Nanobody substitutions against a bacterial GIY-YIG domain-containing protein

The starting design is a 122-residue nanobody (VHH) modelled against a bacterial GIY-YIG domain-containing protein. All structures and binding effects here come from computation, not measurement.

Target sequence: METLYYVYVLRSLKDGMNYTGYTQNLKLRFEQHTKGKVESTKNRRPLVLIYFEGCLNQQDATHREKYLKTHYGKMYLKNRLKHWHDESSNLI

Starting nanobody: QVQLVETGGGLVQAGGSLRLSCAASGNTSNINIMGWYRQAPGKQRELVAAIDYDGDTHYADSVQGRFTISRDNAKNAVYLQMNSLTPEDTAVYFCNAIEVDPAIGLATGNYWGQGTQVTVSS

In silico complex, binder last:
Amino acid sequence: METLYYVYVLRSLKDGMNYTGYTQNLKLRFEQHTKGKVESTKNRRPLVLIYFEGCLNQQDATHREKYLKTHYGKMYLKNRLKHWHDESSNLI
Amino acid sequence: QVQLVETGGGLVQAGGSLRLSCAASGNTSNINIMGWYRQAPGKQRELVAAIDYDGDTHYADSVQGRFTISRDNAKNAVYLQMNSLTPEDTAVYFCNAIEVDPAIGLATGNYWGQGTQVTVSS
């Protein structure tokens, strides 16, 4: 049986900044965030789940989480989600 | 695909009230968060109020206690009651809707209306 390990990214609609986390249970963890049960994000709600990755090894997931929190990882996410962001920004 | 149409903007004197309405049409079955943003000339767009499908609300500090967001899930409509308006509330107000997948809640769509002008004169 394969277990997936998730790295996920939330966008705060309050401050427009991202949050990156790690979990083995994505649905439960996201629900904890939206209900204000996570201290680091409770004051940044509402939060939107905009990205996640799954892999089969826990160390690969946690290494990926650390990378996505770096300057280069944030640039990767910006480019990876460019079209979603552009479609959502109909400010013309 | 989802289209959003705002109504209710206009000119009002300071201290007055307006009620904005936004109706979503199209494939609306997975809309979760709806809300209002505003943008004054030369400023960045900012969140004013948001409401999720369960009715949980969030407000910008600058409008807390003066504005009330509400939602009619059957009509896929969201409303913003704006009381005690000041000239600093003058802006174009945009309706926003976020579509999510029903299994996990991943944002799969982010839709905007064309905006409605609110002008508060002193």

Numbering is sequential along each chain, not by an antibody scheme. The nanobody's CDR3 lies along a target strand, with Leu106 against target Leu49, Ile50 and Phe52, and Ala107 making a backbone hydrogen bond to target Leu49. In CDR2, Asp54 and Asp56 form salt bridges with target Lys35. Every substitution is in the nanobody, and each round is compared with the best design so far, called the template.

Round 1. In p.Asp52Tyr/p.His58Ile/p.Val100Glu/p.Gly105Met, CDR2's Asp52 and CDR3's Val100 start without steady contacts, His58 rests on target Arg45 and Pro46, and Gly105 grazes target Phe30 and Leu49. Predicted binding is improved, and this becomes the template. Tyr52 reaches target Thr34, Ile58 keeps histidine's partners, Glu100 hardly engages, and Met105 covers target Leu26, Lys27 and Phe30. Added nonpolar packing probably helps, though this round cannot apportion the credit.

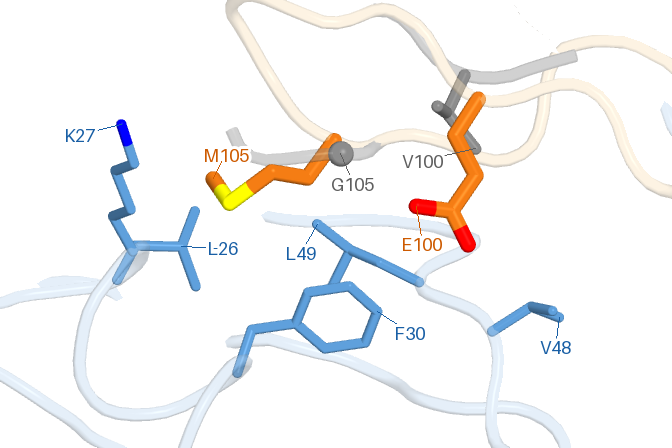
Close-up of p.Gly105Met/p.Val100Glu near target Leu26, Lys27, Phe30 and Val48, with old side chains gray, new ones orange and target residues blue. Only one of the repeated predictions is pictured each time, with dashes for its possible hydrogen bonds; only those that persist from model to model count as bonds in the text.

Round 2. p.Ile104Val shortens a CDR3 side chain that touches target Phe52. Predicted binding is essentially unchanged, so the template stays. Valine reaches the same ring, suggesting that the extra carbon contributes little.

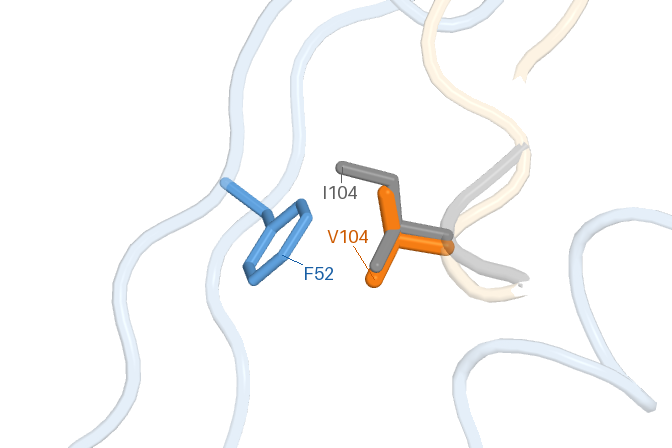
Position 104 in p.Ile104Val, beside target Phe52.

Round 3. Next is p.Asp54Ser/p.Ile58Leu/p.Glu100Lys/p.Ile104Pro. Asp54 pairs with target Lys35, Ile58 lies on target Arg45 and Pro46, Glu100 skims target Phe30 and Val48, and Ile104 meets target Phe52. The set is expected to hurt badly and is dropped. Leu58 and Pro104 keep those contacts, but Ser54 and Lys100 find no steady partner, and Asp56 also loses its salt bridge. Losing both bridges may matter, as may proline's constraint on the loop.

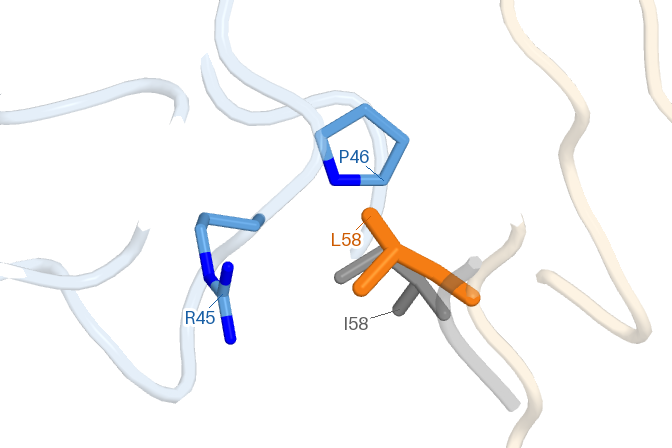
The p.Ile58Leu substitution with target Arg45 and Pro46.

Round 4. p.Asn110Ala trims a CDR3 residue that now only brushes target Ser88. This is expected to help, and the template takes it. Ala110 settles against target Leu91, while framework residues Tyr37 and Trp112 gain contact with target Ile92. Removing an underused polar group apparently lets the target's hydrophobic tail lie closer.

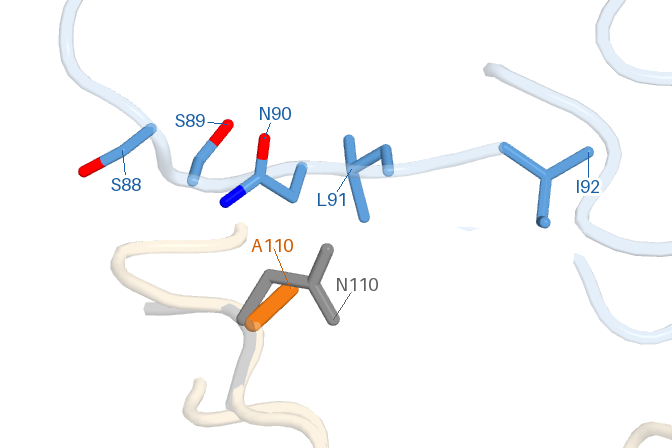
A view of p.Asn110Ala alongside target residues Ser88 through Ile92.

Round 5. p.Leu106Tyr replaces the leucine spanning target Leu49, Ile50, Tyr51 and Phe52. Predicted binding is sharply reduced, and leucine stays. Tyrosine hydrogen-bonds to the backbone of target Ile50 but loses target Tyr51. Met105 also leaves target Leu26, and Trp112 loses a hydrogen bond to target Asn90. The larger, hydroxyl-bearing ring seems to disturb more than its new bond repays.

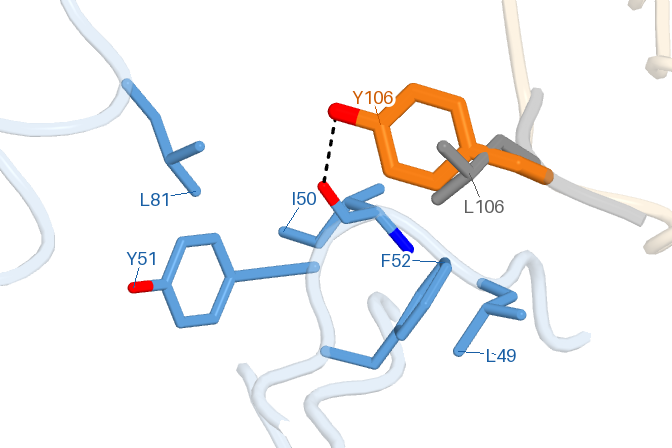
Target Leu49 through Phe52 and Leu81 around p.Leu106Tyr.

Round 6. With p.Leu106His, an imidazole replaces the same leucine on target Leu49 through Phe52. The predicted loss of binding is large, so the template is kept. Histidine holds only target Leu49, and Tyr37, Met105 and Trp112 each lose a contact. A polar ring probably suits this hydrophobic stretch poorly.

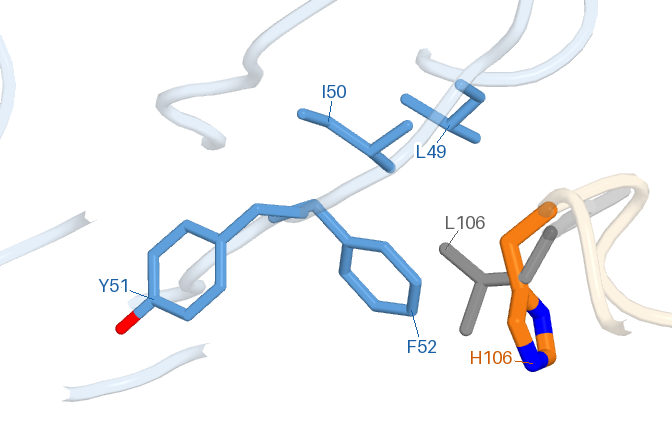
Close-up of p.Leu106His at target Leu49 through Phe52.

Round 7. In p.Ile33Trp/p.Glu100Phe/p.Met105Glu/p.Ala107Trp, CDR1's Ile33 lightly touches target Leu13 and Pro46 through Val48, and Glu100 grazes target Phe30. Met105 covers target Leu26, Lys27 and Phe30, while Ala107 sits on target Val48 and bonds to Leu49. The combination is expected to hurt severely and is discarded. The model cannot place this variant reliably, so there are no contacts to interpret. Crowding by three aromatics or a charge on a nonpolar patch are only guesses.

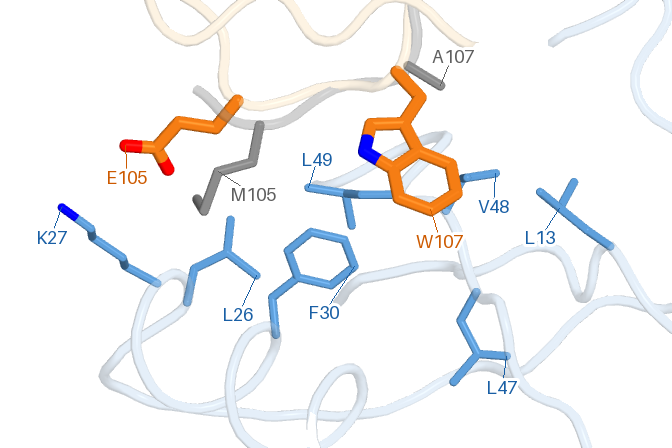
The variant with p.Met105Glu/p.Ala107Trp laid onto the template's pose, near target Leu26, Phe30, Val48 and Leu49.

Round 8. p.Tyr52Phe/p.Ile58Asn/p.Ile98Leu/p.Leu106Lys changes the residues that contact, respectively, target Thr34, Arg45 and Pro46, Leu13, and the Leu49 through Phe52 strand. Predicted binding is greatly reduced, and none is kept. The nanobody shifts: Phe52 moves to target Arg45, Leu98 to target Pro46, and Asn58 hydrogen-bonds to the backbone of target Lys42 and Arg45. Lys106 makes only glancing contact, and both bridges to target Lys35 vanish. A charge at 106 is a plausible cause, though it is not isolated.

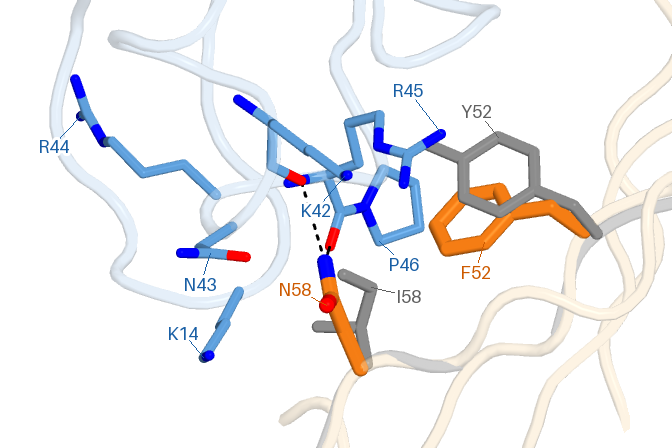
The p.Ile58Asn/p.Tyr52Phe substitutions near target Lys42 through Pro46, with the old binder laid onto the new pose.

Round 9. p.Ala107Val enlarges the residue that touches target Val48 and pairs with the backbone of target Leu49. Predicted binding is improved, making this the new template. Valine keeps both interactions and adds target Ile50, Trp84 and Leu91, although Ile104 slips off target Phe52. Its branched side chain suits strand geometry and likely fills space that alanine leaves open.

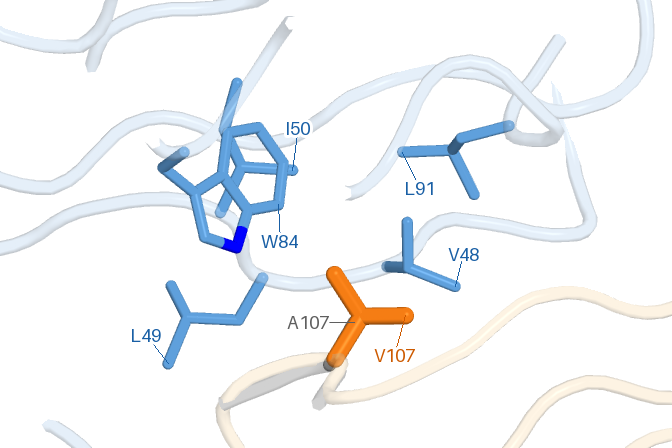
Target Val48, Leu49, Ile50, Trp84 and Leu91 surrounding p.Ala107Val.

Round 10. p.Tyr52Asp restores the starting residue in place of the tyrosine on target Thr34. The reversal is expected to hurt, so tyrosine remains. Aspartate only skims target Lys35, and Tyr37, Val107 and Ala110 each lose an interaction. Tested alone, this supports a role for tyrosine in the first round's gain, perhaps by steadying the whole pose.

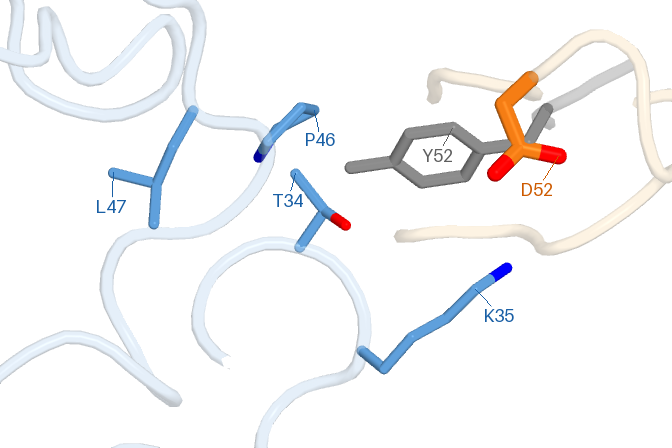
A view of p.Tyr52Asp with target Thr34, Lys35, Pro46 and Leu47.

Round 11. p.Leu106Trp puts the largest side chain where leucine contacts target Leu49 through Phe52. Predicted binding is reduced, and the template stands. Tryptophan keeps target Leu49 and Phe52 but misses Ile50 and Tyr51, and Val107 loses target Ile50 too. Shape evidently matters here as well as hydrophobicity.

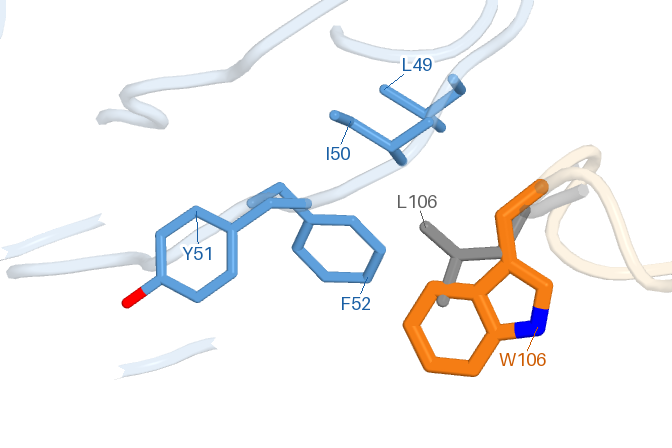
The p.Leu106Trp substitution against target Leu49 through Phe52.

Round 12. In p.Ile33Tyr/p.Asp56Lys/p.Met105Leu/p.Ala110His, Ile33 has only light contacts around target Leu13 and Pro46, and Asp56 bridges to target Lys35. Met105 covers target Leu26, Lys27 and Phe30, and Ala110 lies on target Asn90 and Leu91. Together these are expected to hurt a great deal and are set aside. Tyr33 packs more firmly, but Leu105 misses target Leu26, and His110 trades target Asn90 for Ser88. Lys56 sits by target Lys35 and Arg45, and both salt bridges disappear. Charge repulsion is one likely contributor.

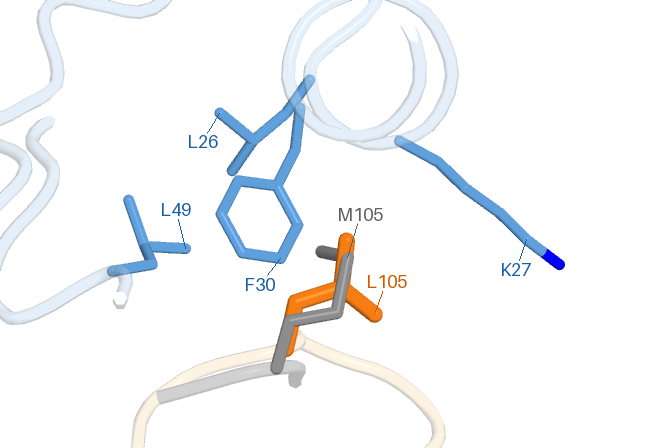
Close-up of p.Met105Leu near target Leu26, Lys27, Phe30 and Leu49.

Round 13. p.Leu106Pro swaps the leucine on target Leu49 through Phe52 for a compact ring. It is expected to hurt and is not adopted. Proline touches only target Leu49, though Ile104 regains target Phe52. It stays nonpolar but probably lacks leucine's reach.

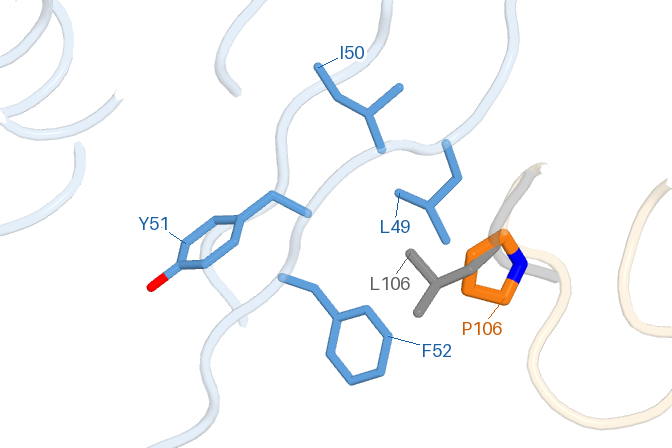
Position 106 in p.Leu106Pro, with target Leu49 through Phe52.

Round 14. p.Asp54Glu lengthens one of the two acids paired with target Lys35. There is no clear change in predicted binding, and Asp54 stays. Glutamate makes no steady contact, so this bridge seems dispensable, perhaps because Asp56 still supplies one.

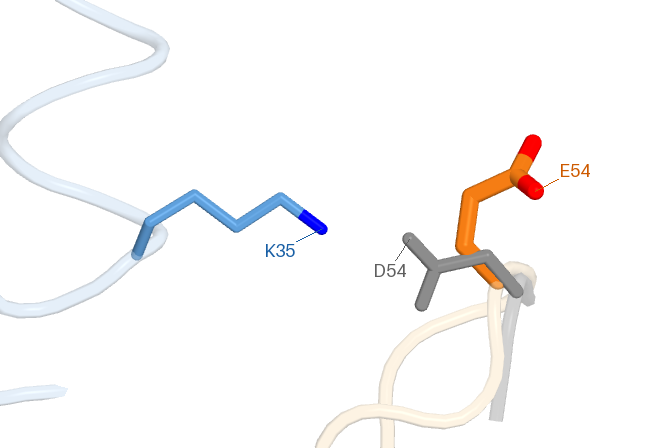
Target Lys35 beside p.Asp54Glu.

Round 15. In p.Tyr52Glu/p.Ala103Asp/p.Met105Gly/p.Ala110Gln, Tyr52 starts on target Thr34 and CDR3's Ala103 has no steady partner. Met105 lies on target Leu26, Lys27 and Phe30, and Ala110 on target Asn90 and Leu91. Predicted binding falls steeply, so the template holds. Glu52 gains a salt bridge to target Lys35, but Asp103 and Gly105 barely reach the target, Gln110 keeps only target Leu91, and Val107 loses target Ile50 and Leu91. The new bridge apparently cannot offset so much lost packing.

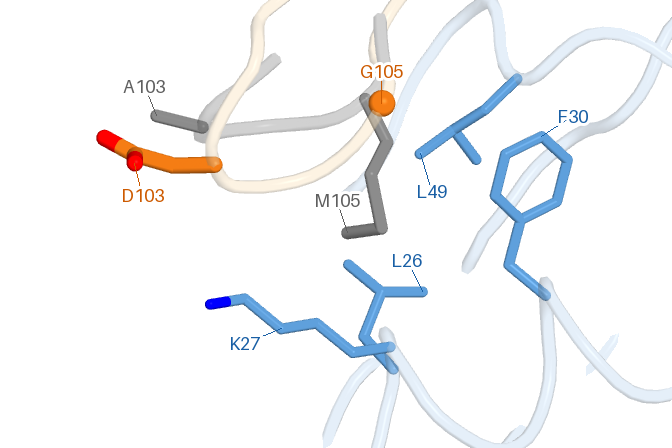
The p.Met105Gly/p.Ala103Asp substitutions near target Leu26, Lys27, Phe30 and Leu49.

Round 16. p.Leu106Asp places an acid where leucine meets target Leu49 through Phe52. This is expected to hurt markedly, and leucine is retained. Aspartate contacts only target Leu49, and Met105 loses target Leu26. Although similar to leucine in shape, it probably pays heavily for shedding water on a nonpolar surface.

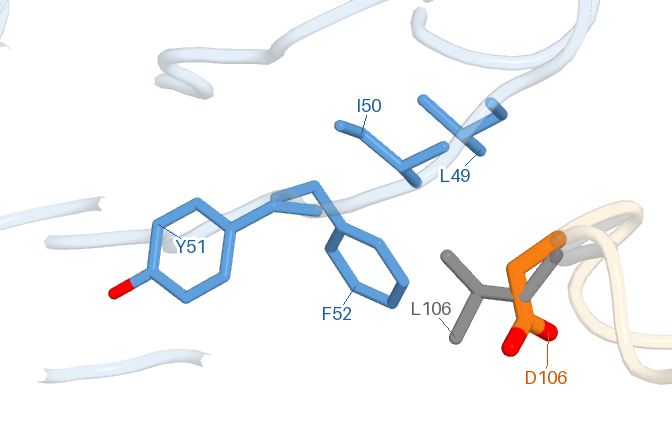
A view of p.Leu106Asp at target Leu49 through Phe52.

Round 17. p.Asp54Asn neutralizes an acid that bridges to target Lys35. Predicted binding stays about level, as does the template. Asparagine finds no steady partner, again suggesting that this one bridge adds little.

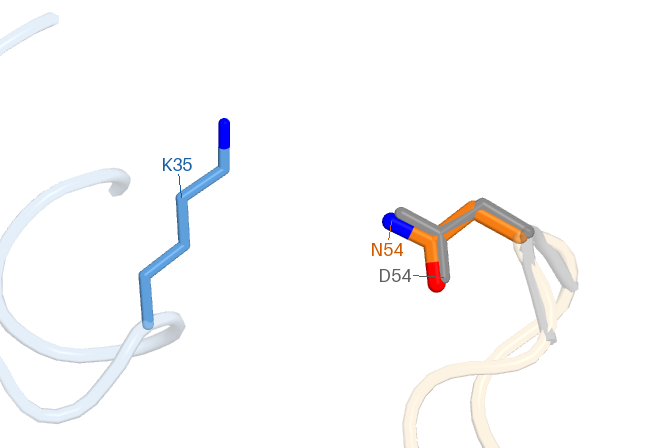
Close-up of p.Asp54Asn and target Lys35.

Round 18. p.Ala50Ile enlarges a CDR2 residue resting on target Pro46. Predicted binding is effectively unchanged, so alanine stays. Isoleucine touches the same proline and nothing new, which may explain why its bulk brings no benefit.

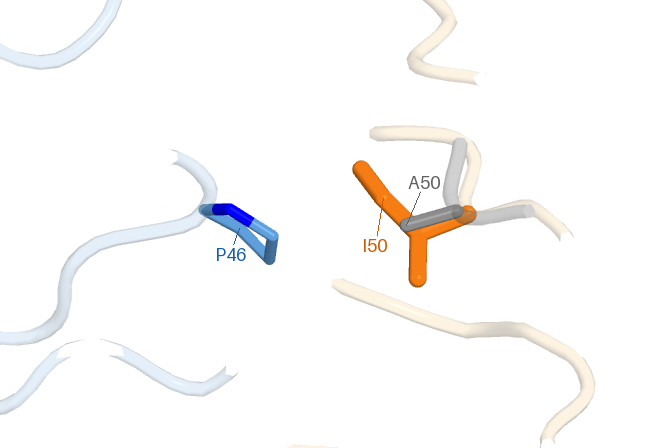
The p.Ala50Ile substitution next to target Pro46.

The best design overall comes from round 9 and carries p.Asp52Tyr/p.His58Ile/p.Val100Glu/p.Gly105Met/p.Ala107Val/p.Asn110Ala. Its predicted binding is far better than the starting design's, and its interface is modelled with confidence.

Final nanobody: QVQLVETGGGLVQAGGSLRLSCAASGNTSNINIMGWYRQAPGKQRELVAAIYYDGDTIYADSVQGRFTISRDNAKNAVYLQMNSLTPEDTAVYFCNAIEEDPAIMLVTGAYWGQGTQVTVSS

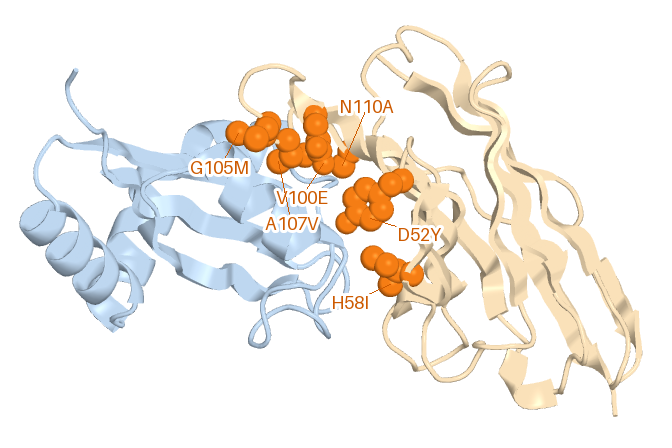
The whole final complex, with the target pale blue, the nanobody pale orange and side chains that differ from the start as orange spheres.

For this target, the predictions favor a close nonpolar fit from CDR3. Position 106 wants leucine along target Leu49 through Phe52: every replacement tried loses target Tyr51, and among single substitutions the polar or charged ones cost most. Position 107 favors valine, which keeps the backbone pairing while reaching target Ile50, Trp84 and Leu91. Alanine at 110 appears to leave room for the target's tail to meet the nanobody's Tyr37 and Trp112. Methionine at 105 covers target Leu26, Lys27 and Phe30, though its contribution is never tested alone.

In CDR2, the predictions favor tyrosine over aspartate at 52, against target Thr34. Keeping an acid near target Lys35 looks prudent, since every variant seen to lose both bridges fares badly, albeit with other changes present. Positions 50, 54 and 104 tolerate the modest single substitutions tried. The things to avoid are polarity, large rings or proline at 106 and, more tentatively, positive charge at 56 and several bulky additions at once.